# Mutating a nanobody against a phage-related protein

The target is a phage-related protein from Gammaproteobacteria.

Target sequence: MQIFCLAANNNESTPTSSSLCDFMQHISTKLASAIEKKFRAYQALNDIYTCNSLKILNPKIWGYKGTIYKLRVDSGKESARILFMRDKNKDIIVLHAFLKKTRKTPKKDADIAMQNFTAACNGAKLQSLFTE

Starting nanobody, numbered sequentially along its chain: EVQLVESGGGLVQPGGSLTLSCAASGSISSFIAMAWYRQAPGKKRELVAGIVSDGSIYYMDSVKGRFTISRDNAKNSVYLQMNSLRAEDTAVYYCAATDRDVTLSSGDFRYWGQGTLVTVSS

Structure prediction before any mutation:
Amino acid sequence: MQIFCLAANNNESTPTSSSLCDFMQHISTKLASAIEKKFRAYQALNDIYTCNSLKILNPKIWGYKGTIYKLRVDSGKESARILFMRDKNKDIIVLHAFLKKTRKTPKKDADIAMQNFTAACNGAKLQSLFTE
Amino acid sequence: EVQLVESGGGLVQPGGSLTLSCAASGSISSFIAMAWYRQAPGKKRELVAGIVSDGSIYYMDSVKGRFTISRDNAKNSVYLQMNSLRAEDTAVYYCAATDRDVTLSSGDFRYWGQGTLVTVSS
């Protein structure tokens, strides 16, 4: 299983493709490591029915068709939310990430994830999220 | 308003097979997730298998390779094919589904069937 994000296209640069890299660089080293460990564990994402850190972004509430997952990652006083999808090969495509400030998913962050979900479904270029 | 009805339970010998069916009164294409739970006498209800609308599937470890969950949107049904049955599989099996509340690990699905008894005995 591989873990991707949307590629940053220099010629077609969009804020959504670069915002994930910026997020990962601006959070604490502890939180960044915790995020990587959660994704590499793989079992937490195959265990949506038993993982209390994993939710599905409700399609009816947000008005999209498909499945976007929301993963909670805590490290110290910081809490991140990672929005991702699975492709047909069961690989992970991370769509967006943000630090939690409220219990609800902010509309801004849900909109970014849904835009990137559509782009990924339409064949947008991907890159590995983590080196190696 | 949505009803789930299980069928296919019964008495079977060890090593035998059964297919459980869960028919929904509404379209299952609107469900975010569906699952089979079971409860043996004196035990907590436990998750057996689940299927998410994107086709992701979960099995508990003790049933992997023996049980298969599937869905058929045209028939508004979810199935649990149970092969190589063992005595410890004896339980009431429940179908569950949700079109809301997407924290599936809580086990608080919005819709539940009444259950179908599976007995595995010589």

Nothing here is measured: both the structures and the outcomes are computed predictions.

## Trial 1: Gly50→Ser and Gly55→Leu

With Gly50→Ser and Gly55→Leu in CDR2, the nanobody is far less likely to bind, by the model. The glycines only graze target Tyr49 and Lys90, respectively, and the mutant cannot be placed reliably. The loop may need glycine's small size or flexibility at either position. The starting design is kept.

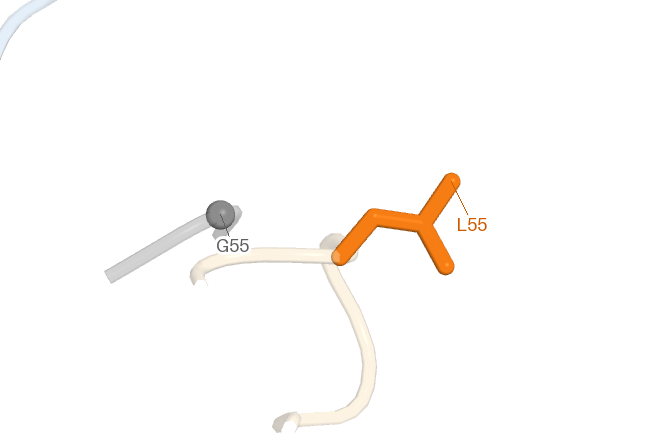
Gly55→Leu, with the old residue gray and the new one orange; target residues, blue in close-ups, are too distant to be drawn here. These views use one predicted model apiece and draw its polar contacts as dashes; a bond that most other predictions lack is treated as absent in the text.

## Trial 2: Val102→Ile

Val102→Ile, in CDR3, is predicted to weaken binding greatly. Valine makes a backbone-to-backbone hydrogen bond with target Ile56 and rests against Ile56 and Asn58. Isoleucine yields no dependable complex, perhaps because its extra carbon disturbs this close backbone pairing.

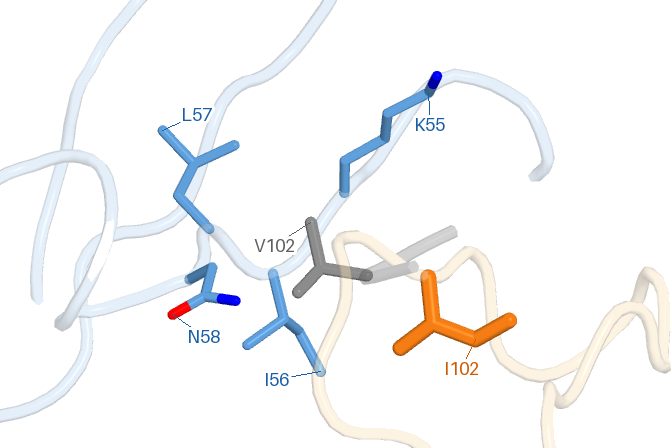
Val102→Ile beside target Lys55, Ile56, Leu57 and Asn58.

## Trial 3: Ile32→Leu

The modelled interface deteriorates sharply with Ile32→Leu in CDR1. Isoleucine lies against target Ile56 and Pro59, whereas the leucine mutant finds no settled position. The two side chains are equally large and both hydrophobic, so branching seems to matter.

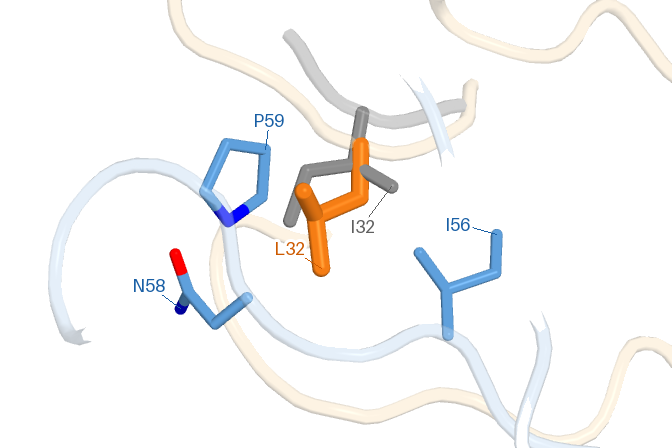
Ile32→Leu near target Ile56, Asn58 and Pro59.

## Trial 4: Ser30→Gln and Val102→Leu

A nanobody combining Ser30→Gln in CDR1 with Val102→Leu in CDR3 is predicted to bind much more weakly. Ser30 only brushes target Lys60, while Val102 pairs with target Ile56. The mutant's contacts are uncertain. Extra bulk at 102 would fit trial 2, but glutamine could also contribute.

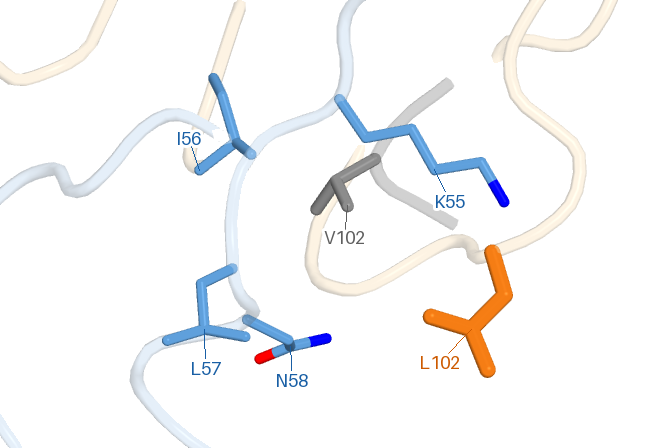
Val102→Leu overlaid on the earlier pose, with target Lys55 through Asn58.

## Trial 5: Asp54→Ser and Leu104→Trp

Together, Asp54→Ser in CDR2 and Leu104→Trp in CDR3 are predicted to weaken binding severely. Asp54 touches target Thr67 and hydrogen-bonds to Tyr69, and Leu104 sits against target Ile48 and Tyr49. No reliable arrangement emerges for the mutant. Serine may be too short, tryptophan too bulky, or both.

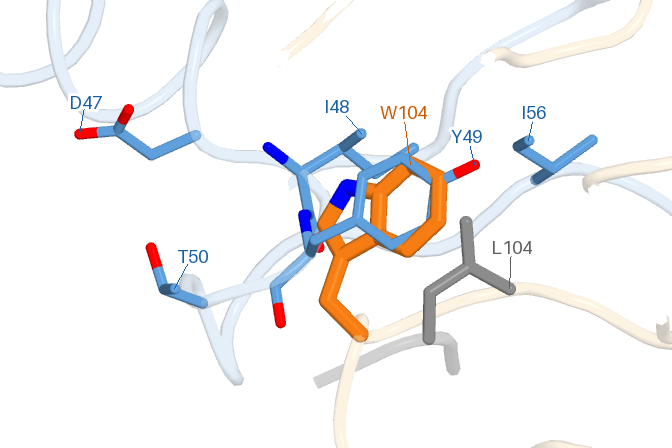
Leu104→Trp overlaid on the earlier pose, near target Ile48, Tyr49 and Ile56.

## Trial 6: Val52→Trp

By the model, Val52→Trp in CDR2 makes binding far less likely. Valine offers a compact hydrophobic surface to target Tyr49. With tryptophan the complex is poorly defined, which suggests too little room for its double ring.

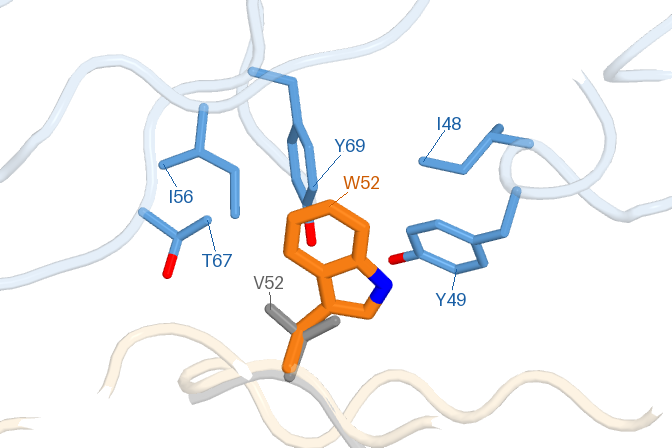
Val52→Trp among target Tyr49, Ile56, Thr67 and Tyr69.

## Trial 7: Ile32→Val and Ser53→Arg

With Ile32→Val in CDR1 and Ser53→Arg in CDR2, the modelled interface deteriorates badly. Ile32 meets target Ile56 and Pro59, and Ser53 hydrogen-bonds to target Thr67; their replacements' contacts cannot be trusted. Valine removes hydrophobic surface and arginine adds length and positive charge, and either might be responsible.

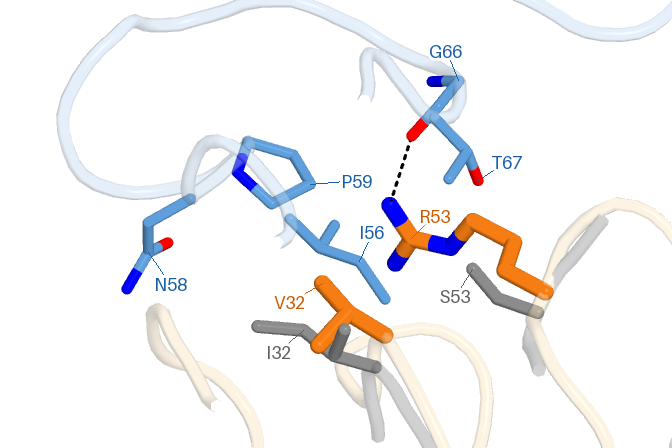
Ile32→Val and Ser53→Arg with target Ile56, Pro59 and Thr67.

## Trial 8: Met34→Trp

The CDR1 mutant Met34→Trp is predicted to bind far more weakly. Met34 hydrogen-bonds to target Tyr49 through its backbone, which does not explain why a new side chain leaves the docking uncertain. This position usually faces a nanobody's core, where tryptophan might distort the fold.

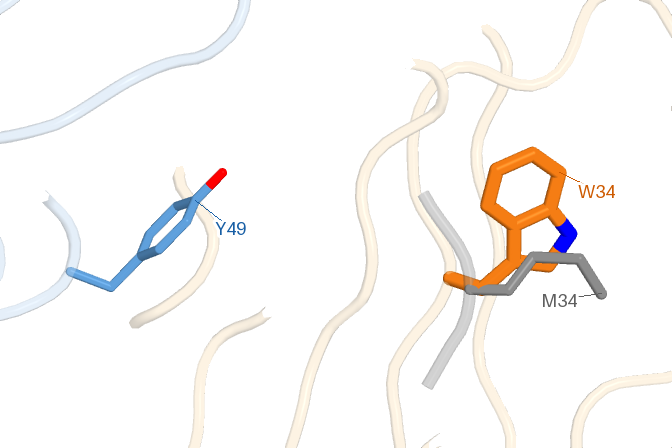
Met34→Trp with target Tyr49.

## Trial 9: Asp54→Asn and Ser56→Lys

Predicted binding weakens greatly with Asp54→Asn and Ser56→Lys, both in CDR2. Each original residue hydrogen-bonds to target Tyr69, and the mutant has no convincing placement. The pair makes the loop more positive, which may suit nearby target Arg86 and Lys90 poorly. The starting nanobody remains the best design so far.

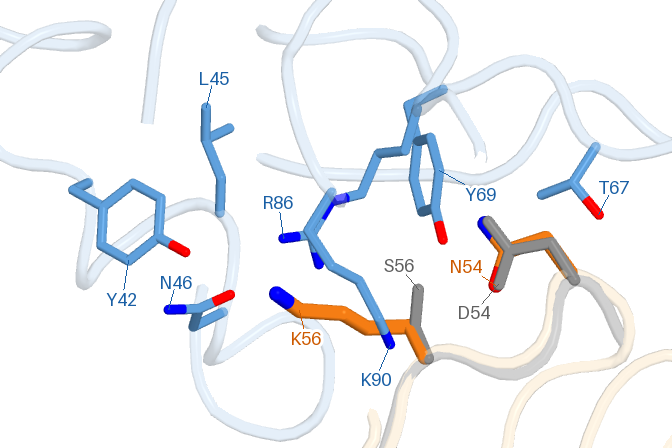
Asp54→Asn and Ser56→Lys overlaid on the earlier pose, near target Tyr69, Arg86 and Lys90.

## Trial 10: Ser53→Glu

Ser53→Glu, in CDR2, is predicted to strengthen binding. Glutamate hydrogen-bonds to target Thr67 as serine does, but other contacts shift. Nanobody Val52 now reaches target Ile56 and Thr67, and nanobody Asp101 meets target Leu57. Meanwhile, target Tyr49 loses its contact with framework Leu47 and its hydrogen bonds to the nanobody backbone at Met34 and Ile51.

The longer side chain may let the nanobody settle differently while still holding Thr67. This becomes the best design so far, and Glu53 is carried forward.

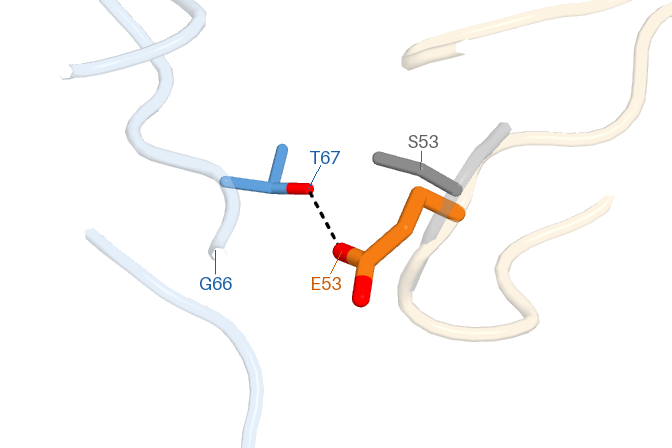
Ser53→Glu beside target Gly66 and Thr67.

## Trial 11: Tyr58→Phe and Asp99→Thr

Adding Tyr58→Phe in CDR2 and Asp99→Thr in CDR3 leaves the nanobody far less likely to bind, by the model. In the best design so far, Tyr58 lightly touches target Thr50, and the backbone of Asp99 hydrogen-bonds to target Asn58. The mutant has no well-defined fit. Losing a hydroxyl or a charge might matter, but these contacts do not show why.

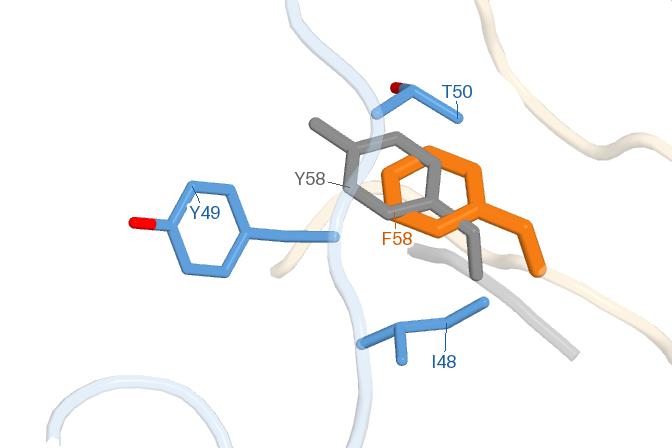
Tyr58→Phe near target Ile48, Tyr49 and Thr50.

## Trial 12: Val102→Ile

Val102→Ile, now alongside Glu53, is predicted to weaken binding greatly. Valine's backbone hydrogen bond and close contact with target Ile56 disappear, and isoleucine merely skims target Leu54, Lys55 and Ile56. Nanobody Val52 also loses target Thr67, and new contacts with target Gly66 and Thr50 do not compensate. As in trials 2 and 4, a larger side chain may hold the backbones apart.

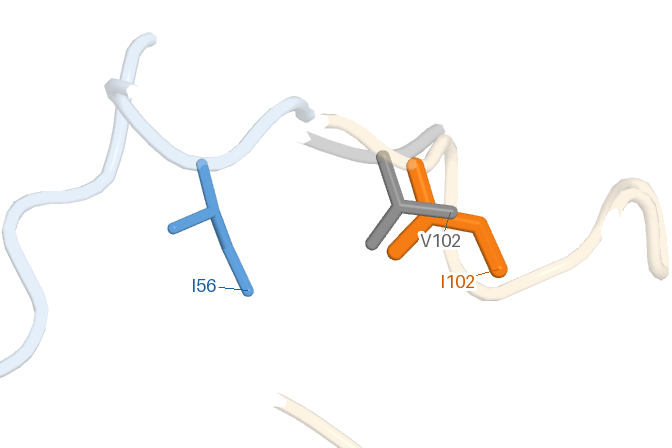
Val102→Ile beside target Ile56.

## Trial 13: Arg100→Glu

The modelled interface deteriorates with Arg100→Glu in CDR3. Arginine has no consistent partner, and glutamate only just reaches target Asn58. Elsewhere, nanobody Glu53 gains contact with target Gly66, while nanobody Leu104 parts from target Ile56. The charge reversal may act indirectly, through the loop's shape.

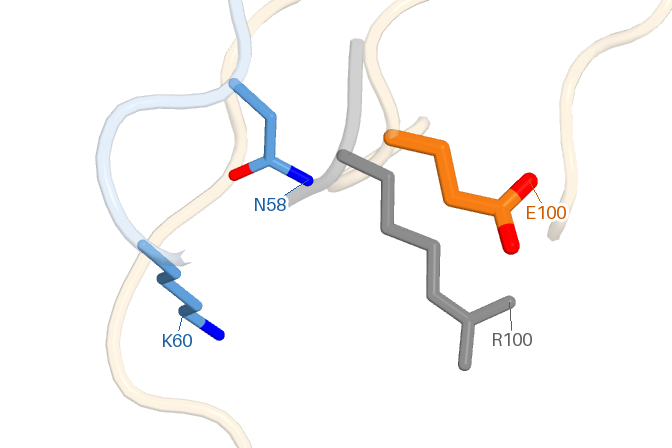
Arg100→Glu near target Asn58 and Lys60.

## Trial 14: Ser56→Gln

With Ser56→Gln in CDR2, the nanobody is predicted to bind more weakly. Serine hydrogen-bonds to target Tyr69 and Arg86. Glutamine keeps only the Arg86 bond and leans on Arg86 and Lys90, while nanobody Asp101 gains contact with target Asn58. A short polar side chain seems to fit better, consistent with trial 9. The Glu53 single mutant remains the best design so far.

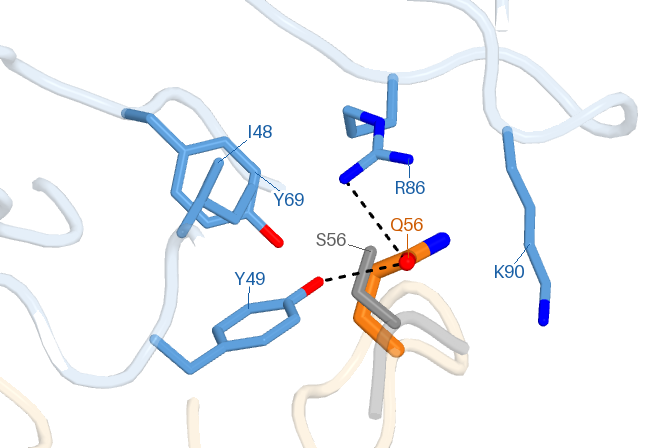
Ser56→Gln among target Tyr69, Arg86 and Lys90.

## Trial 15: Arg100→Glu and Ser105→Ala

With Arg100→Glu and Ser105→Ala, both in CDR3, the modelled interface improves greatly, and both are kept. Position 100 has no steady partner before or after. Ser105 hydrogen-bonds to target Cys51 and Asn52, whereas alanine nestles against target Thr50 and Asn52. Nanobody Thr103 gains a hydrogen bond to the backbone of target Leu54, and nanobody Tyr58 meets target Asp47, though nanobody Val52 loses target Thr67.

Only Ala105 separates this design from that of trial 13, so it accounts for the difference between them, perhaps by letting CDR3 seat better. Whether it helps without Glu100 is untested.

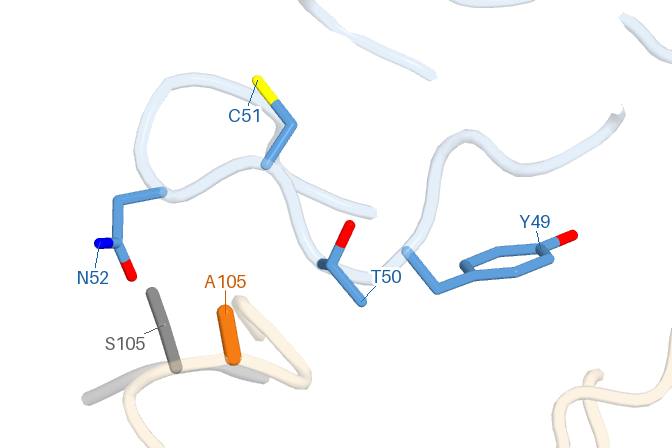
Ser105→Ala beside target Tyr49, Thr50, Cys51 and Asn52.

## What the predictions favor

The best design overall carries Ser53→Glu, Arg100→Glu and Ser105→Ala, and is predicted to bind much more tightly than the starting nanobody.

Final sequence: EVQLVESGGGLVQPGGSLTLSCAASGSISSFIAMAWYRQAPGKKRELVAGIVEDGSIYYMDSVKGRFTISRDNAKNSVYLQMNSLRAEDTAVYYCAATDEDVTLASGDFRYWGQGTLVTVSS

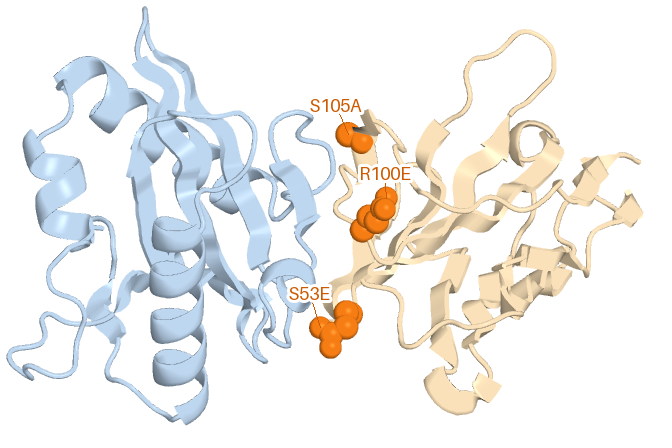
The final complex, with the target pale blue, the nanobody pale orange and the mutated side chains as orange spheres.

The predictions favor modestly sized hydrophobic side chains around target Tyr49 and Ile56. Nanobody Val52 and Leu104 touch both, and Val102 pairs with the Ile56 backbone. Nearby, nanobody Ile32 covers target Leu57, Asn58 and Thr67, and aromatic Tyr58 lies against target Asp47, Tyr49 and Thr50.

In CDR2 they favor acidic or small polar residues: Glu53, Asp54 and Ser56 hydrogen-bond to target Thr67, Tyr69 and Tyr49, respectively, in the final model. In CDR3 they favor small, nonpolar Ala105, with Glu100 supported only in its company.

They disfavor enlarging nanobody Val102 or Ser56, changing the branching of Ile32, and placing tryptophan at 34 or 52. Adding positive charge to CDR2 or replacing its glycines also looks risky, although that evidence comes only from paired mutations.